Biochemist: The target is an HPr-rel-A system PqqD family protein from Ignavibacteria.

Target sequence: MVNFIIPENIAISESGFLFLAGTGETFTLNQIGKEIFNLIRSKSSEEEIINSIVNDYDIDKATAHKDFADFISQLKHYSILKEA

Starting antibody Fv, with heavy (HC) and light (LC) chains each numbered sequentially: VH: QVQLVQSGAEVKKPGSSVKVSCKASGGNFGLFTISWVRQAPGQGLEWMGWIYPLDGITNYAQKFQGRVIITADESSNTAYMELNSLKSEDTAVYYCAKVLQLKLSSGIIVNYEIPDIWGQGTMVTVSS VL: DIVLTQTPLSLPVSLGDQASISCRSSQSLLDSHGDNQLHWYLQKPGQSPKLLIYKASNRASGVPDRFSGSGSGTDFTLKISRVEAEDLGVYFCSQSLSASSITFGAGTKLELK

Co-folded model of the target and the binder:
Amino acid sequence: MVNFIIPENIAISESGFLFLAGTGETFTLNQIGKEIFNLIRSKSSEEEIINSIVNDYDIDKATAHKDFADFISQLKHYSILKEA
Amino acid sequence: QVQLVQSGAEVKKPGSSVKVSCKASGGNFGLFTISWVRQAPGQGLEWMGWIYPLDGITNYAQKFQGRVIITADESSNTAYMELNSLKSEDTAVYYCAKVLQLKLSSGIIVNYEIPDIWGQGTMVTVSS
Amino acid sequence: DIVLTQTPLSLPVSLGDQASISCRSSQSLLDSHGDNQLHWYLQKPGQSPKLLIYKASNRASGVPDRFSGSGSGTDFTLKISRVEAEDLGVYFCSQSLSASSITFGAGTKLELK
Repeated sequence: MVNFIIPENIAISESGFLFLAGTGETFTLNQIGKEIFNLIRSKSSEEEIINSIVNDYDIDKATAHKDFADFISQLKHYSILKEA
Repeated sequence: QVQLVQSGAEVKKPGSSVKVSCKASGGNFGLFTISWVRQAPGQGLEWMGWIYPLDGITNYAQKFQGRVIITADESSNTAYMELNSLKSEDTAVYYCAKVLQLKLSSGIIVNYEIPDIWGQGTMVTVSS
Repeated sequence: DIVLTQTPLSLPVSLGDQASISCRSSQSLLDSHGDNQLHWYLQKPGQSPKLLIYKASNRASGVPDRFSGSGSGTDFTLKISRVEAEDLGVYFCSQSLSASSITFGAGTKLELK
């Protein structure tokens, strides 16, 4: 089971805006992305996150897994999160 | 298409302030990062700072820190740049620009700090 | 600040010529994600700058394929395969390695002989 860590120096604003001082890149997360980010930061398991998405957005579990995987892959690419 | 329209030319005395407006049409203004760049006559381009209008988050070039104030009014889709304590070397054309954005498959919007769509520029003349 | 040095400062051409403009950075512009944070602009007389190339080699929307960018690290090149009248003006390189320290080259004027 892979755990994800968001480095302590990564902060996200109320609107989902995040600034990487090292690269100068900025990102805006949509509402579902903000929820996933905050759940990861609060150390929720992948299963808990998937269940939250299914419940909050009324989508099937397979779709939720795909969206989560895409989101994680993109955050890893930009070093916004890493595997523990 | 996003368009940026700036306020008209201004003539100012040394020691005064100027506030240039930049009105956006098209797109979602709250999600634009707006950058400000100036160009003195016959000179190159000089970056001043940027703002993310939805949260009002700003970042200023060190040279202008303490003299520049960048703000935004989401209700009017307008960004502002105010430069205080004007000097003759502040005579320039002042541009606003929307930075380049890419939307990822996850719905994440990446803002590259790369001015993409520029306003027409505002000439500010500081004469002693 | 990162200094960008453009050569030549003036490039006289005939229409249809190939043109090549160089930008050298005082330090590497390769970021931790493998992207070169070097960009190219054209400013025609009396107009705002127009983004041509971002991250060394990517053409911006609406930019003709006669424009190409190349290079990595500290040395970058903009090429125009066949110069047209609308391409005349001043070309600037720009770097955005840090969002708090964005700088521009002094420009290369592309003009008719």

Structural biologist: All structures and binding changes discussed here are computed, and none is confirmed by measurement.

Biochemist: How does the HC S105T mutant fare against the starting sequence?

Structural biologist: Far worse, by prediction. Ser105, in CDR-H3, hydrogen-bonds to Gln74 on a target helix. Threonine keeps the hydroxyl, yet the complex can no longer be modelled reliably. Its extra methyl may crowd the loop.

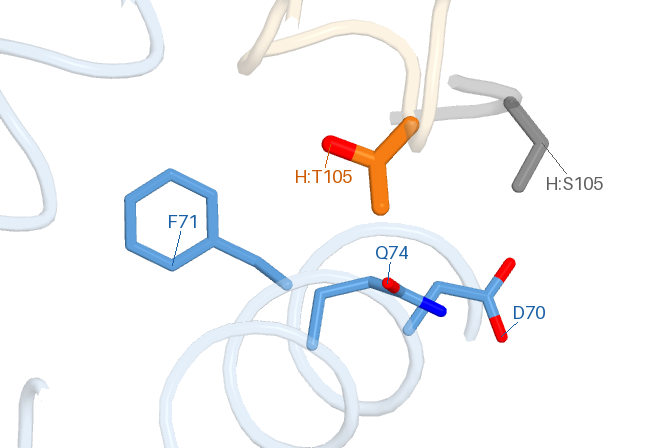
HC S105T near target Asp70, Phe71 and Gln74, with the old side chain gray, the new one orange and target residues blue. Only one of the repeated predictions is pictured each time, with dashes for its possible hydrogen bonds; the description keeps to bonds found in a majority of the models.

Biochemist: Should I prioritize HC W50N and Y52F with LC Q37R?

Structural biologist: Yes, predicted binding rises. In CDR-H2, Asn50 gives up tryptophan's contacts with target Phe17, Phe19 and Thr26. Phe52 keeps Phe17 and gains Thr26, but loses tyrosine's hydrogen bond to Thr28. In CDR-L1, where Gln37 has no lasting contact, arginine reaches target Thr23 and forms a salt bridge with Glu25. That pairing may help, though the changes can't be credited separately. This becomes the parent sequence.

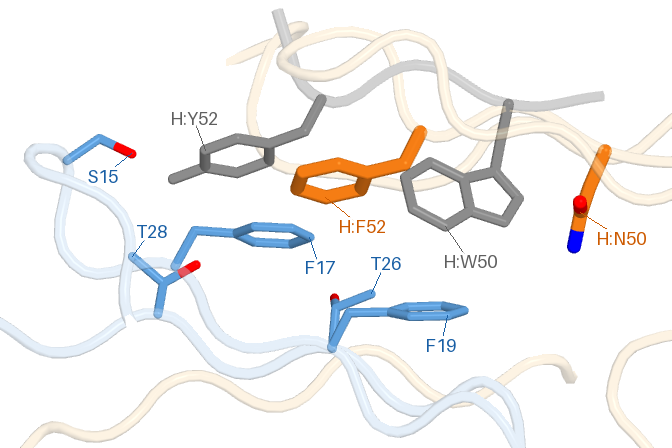
HC W50N and Y52F with target Phe17, Phe19, Thr26 and Thr28.

Biochemist: Do HC I109Y and N111Y with LC H33Y improve complementarity?

Structural biologist: No, predicted binding worsens sharply, and no dependable complex emerges. In the parent, HC Ile109 and Asn111 pair backbone to backbone with target strand residues Thr28 and Thr26, while LC His33 meets target His77 and Tyr78. Three tyrosines may be too bulky, but I can't single one out.

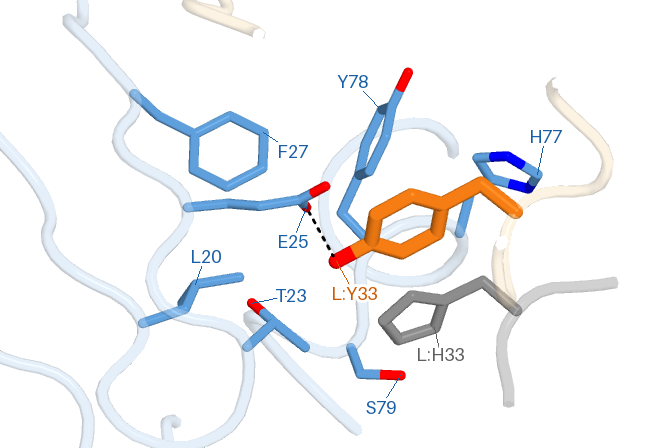
LC H33Y with target Glu25, His77 and Tyr78.

Biochemist: How does HC D55T compare with the parent?

Structural biologist: It is predicted to fare worse. Asp55, in CDR-H2, rests against target Phe17, which threonine only grazes, and HC Ile57 loses target Phe19. The branched side chain may fit the loop less well against this aromatic patch.

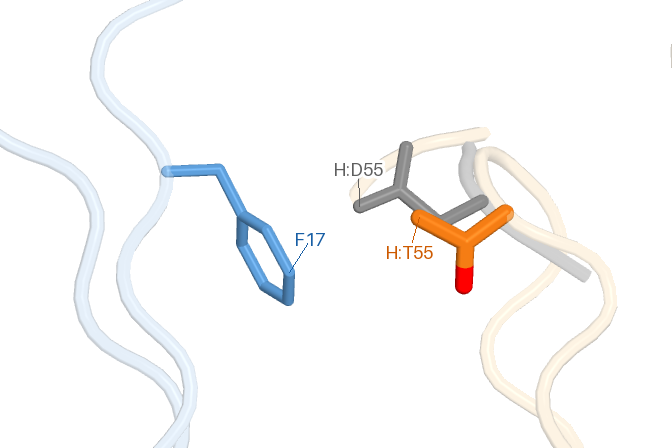
HC D55T beside target Phe17.

Biochemist: Is HC V110I worth prioritizing?

Structural biologist: No, expected binding falls steeply. Isoleucine keeps valine's contact with target Phe27 and adds Tyr78, but HC Ile57 loses target Phe19 and LC Ala99 loses a backbone hydrogen bond to target Gly22. The extra carbon may shift the binder, though the contacts hardly explain so large a drop.

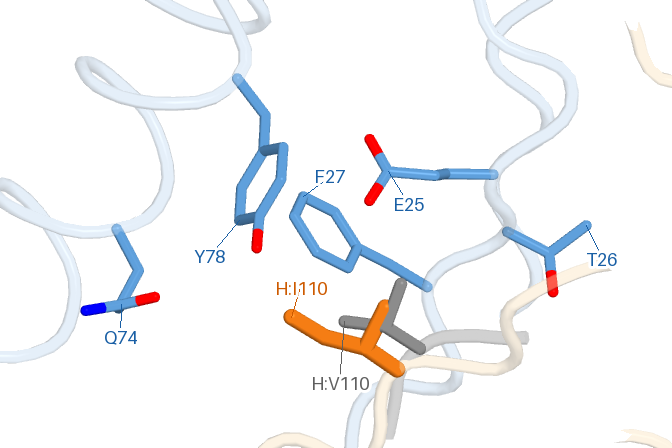
HC V110I with target Phe27 and Tyr78.

Biochemist: Does HC I109F make a better fit?

Structural biologist: No, modelled binding is much worse, with no trustworthy arrangement of the complex. Ile109 bonds to target Thr28 through its backbone, which phenylalanine could also do in principle. But beta-branched residues favor extended strands, so a ring may disturb the pairing.

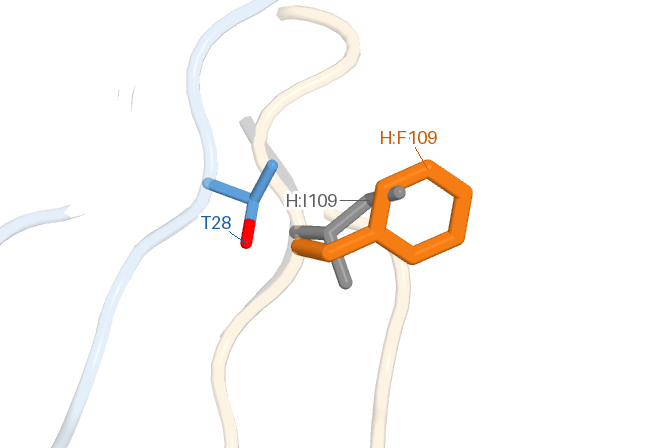
HC I109F beside target Thr28.

Biochemist: How does HC N50W fare?

Structural biologist: Better, in the prediction. Asparagine has no lasting target contact, whereas the restored tryptophan covers target Phe17, Phe19 and Thr26. HC Asp55 also regains hydrogen bonds to target Ser13 and Ser15, though HC Tyr112 loses Glu25 and Tyr78. A broad ring appears to suit this aromatic face, suggesting the earlier gain came despite W50N. This is the new parent, retaining HC Phe52 and LC Arg37.

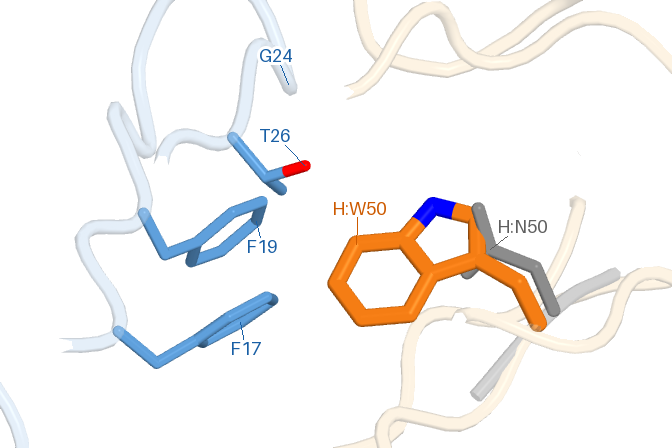
HC N50W with target Phe17, Phe19 and Thr26, the old binder overlaid on the new pose.

Biochemist: Should HC F52N be a priority?

Structural biologist: No, predicted binding drops a long way. Both residues touch target Phe17, but a small amide probably replaces ring-against-ring contact poorly. Farther off, HC Leu104 loses target Tyr78, and LC His33 loses its hydrogen bond to target Glu25.

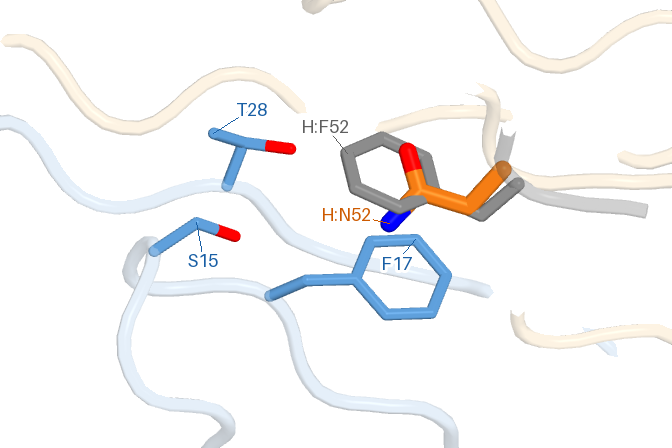
HC F52N with target Ser15, Phe17 and Thr28.

Biochemist: Does HC S106G improve the interface?

Structural biologist: No, computed binding worsens greatly. Ser106 lies against target Phe71 and hydrogen-bonds to Gln74 through both side chain and backbone. Glycine loses those bonds and only brushes Asp70 and Phe71. Losing the hydroxyl, and perhaps some rigidity, likely loosens CDR-H3 from the helix.

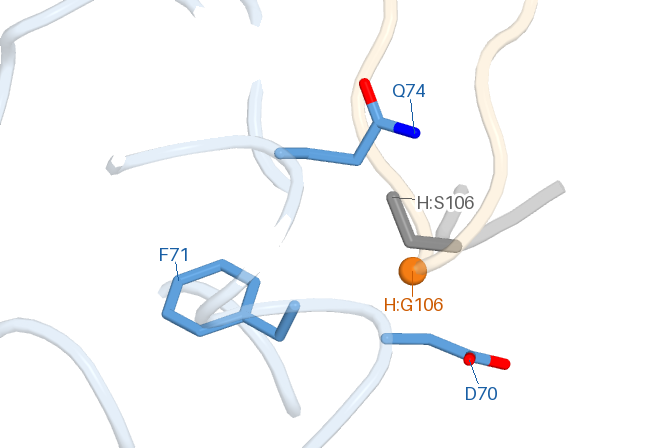
HC S106G with target Asp70, Phe71 and Gln74.

Biochemist: How do HC I108W, I109Q and E113Y fare together?

Structural biologist: Far worse by prediction, without a convincing bound structure. In the parent, Ile108 nestles among target Phe27, Leu29, Phe71 and Leu75, Ile109 pairs with Thr28, and Glu113 skims Gly24 through Thr26. Tryptophan may overfill that hydrophobic pocket, but any of the changes could be responsible.

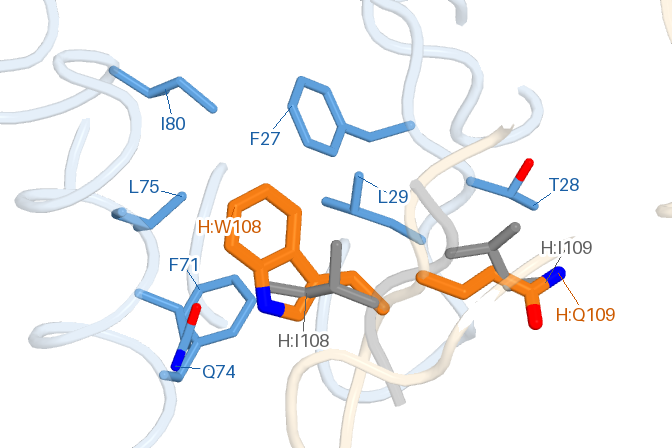
HC I108W and I109Q with target Phe27, Thr28, Leu29, Phe71 and Leu75.

Biochemist: Would you prioritize LC S98D?

Structural biologist: Yes, binding is expected to rise. Ser98, in CDR-L3, scarcely reaches target Thr23, and aspartate has no persistent target contact, so the contacts don't explain the gain. It joins the parent sequence.

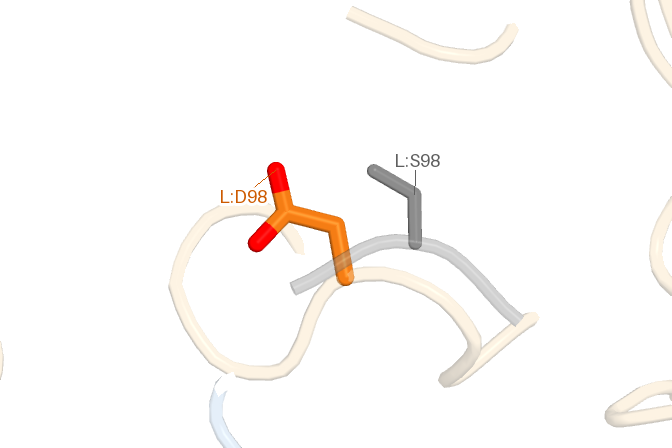
LC S98D, with no target residue close enough to draw.

Biochemist: Does HC S106A improve complementarity?

Structural biologist: No, predicted binding is much weaker. Alanine touches target Asp67 instead of Phe71 and Gln74. HC Ser105 also loses its bond to Gln74, and HC Ile108 and Val110 lose target Leu75 and Tyr78, despite some new contacts along the loop. Since glycine and alanine both fare badly, the hydroxyl probably holds the loop in position.

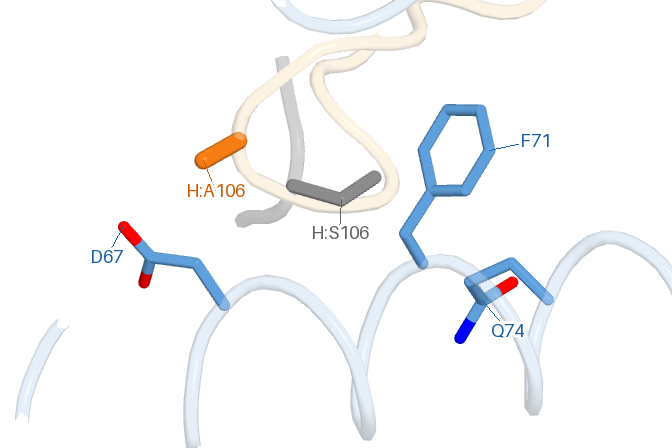
HC S106A with target Asp67, Phe71 and Gln74.

Biochemist: How does LC A99Y fare against the parent?

Structural biologist: About equally, as modelled. Tyrosine keeps alanine's contact with target Gly24, adds Phe19 and Thr23, and hydrogen-bonds to the Ala21 backbone. However, the salt bridge from LC Arg37 to target Glu25 disappears, perhaps cancelling the benefit. The parent keeps alanine.

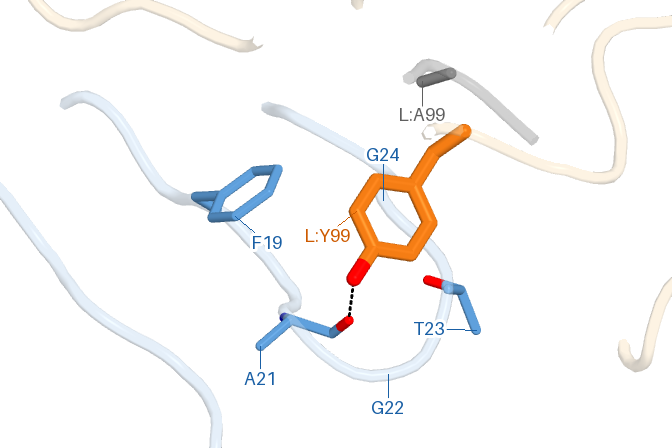
LC A99Y with target Phe19, Ala21, Thr23 and Gly24.

Biochemist: Should I prioritize HC D55W, S105A and I109T together?

Structural biologist: No, computed binding falls heavily. Trp55 trades hydrogen bonds to target Ser13 and Ser15 for contact with Ser13 and Phe17. Ala105 touches target Asp70 instead of bonding to Gln74. Thr109 keeps the backbone pairing with target Thr28 but loses isoleucine's snug contact there. HC Trp50 also loses target Phe17 and Thr26. These losses plausibly add up, but their shares are unknown.

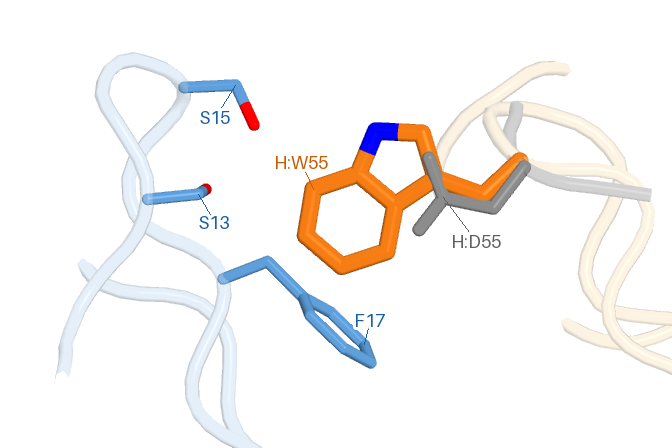
HC D55W with target Ser13, Ser15 and Phe17, the old binder overlaid on the new pose.

Biochemist: Does HC L102E improve the fit?

Structural biologist: Predicted binding improves, though the contacts don't show why. Neither leucine nor glutamate at this CDR-H3 position consistently touches the target. An indirect effect on loop shape or charge is possible. The change is kept.

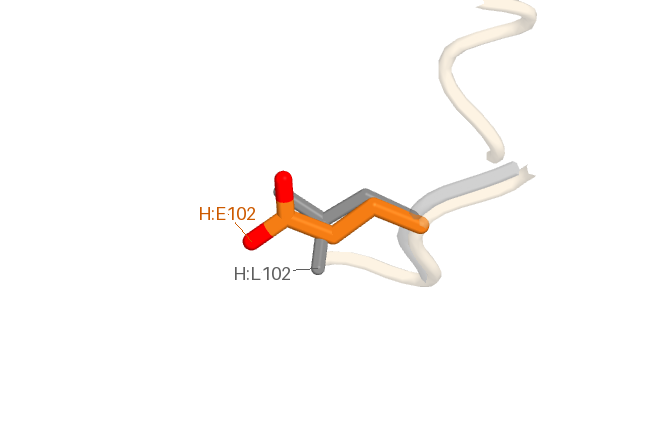
HC L102E, with no target residue near enough to draw.

Biochemist: Which sequence is best overall?

Structural biologist: This last mutant, carrying HC Y52F and L102E with LC Q37R and S98D. It is predicted to bind far better than the start, with a confidently modelled interface.

Final sequence: VH: QVQLVQSGAEVKKPGSSVKVSCKASGGNFGLFTISWVRQAPGQGLEWMGWIFPLDGITNYAQKFQGRVIITADESSNTAYMELNSLKSEDTAVYYCAKVLQEKLSSGIIVNYEIPDIWGQGTMVTVSS VL: DIVLTQTPLSLPVSLGDQASISCRSSQSLLDSHGDNRLHWYLQKPGQSPKLLIYKASNRASGVPDRFSGSGSGTDFTLKISRVEAEDLGVYFCSQSLDASSITFGAGTKLELK

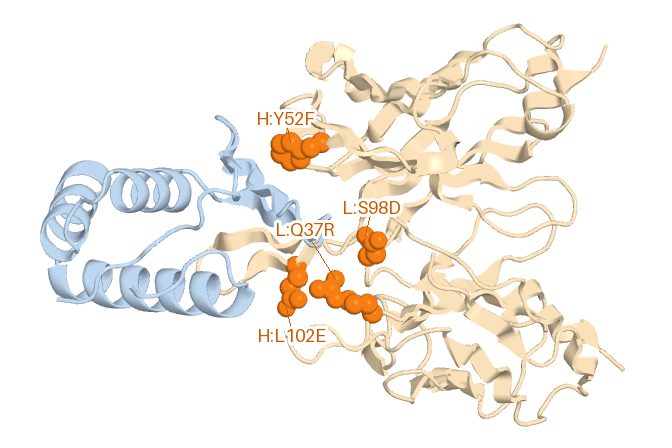
The final complex, with the target pale blue, the binder pale orange and side chains that differ from the start as orange spheres.

Biochemist: What does this target want from a binder?

Structural biologist: The predictions favor a closely fitted CDR-H3. That means serines at HC 105 and 106 bonding to target Gln74, aliphatic Ile108 in the hydrophobic pocket, and Val110 against target Phe27 and Tyr78. HC Ile109 and Asn111 pair with the target's strand at Thr28 and Thr26.

They also favor aromatics at HC 50 and 52 over the target's Phe17 patch, and HC Asp55 bonding to target Ser13 and Ser15. LC Arg37 and His33 complement target Glu25, although neither is tested alone. Acidic residues at HC 102 and LC 98 help for unclear reasons.

The models argue against enlarging HC 105, 109 or 110, removing the HC Ser106 hydroxyl, or swapping the CDR-H2 rings for small polar groups. Extra contacts alone don't ensure better predicted binding, especially when existing ones are lost.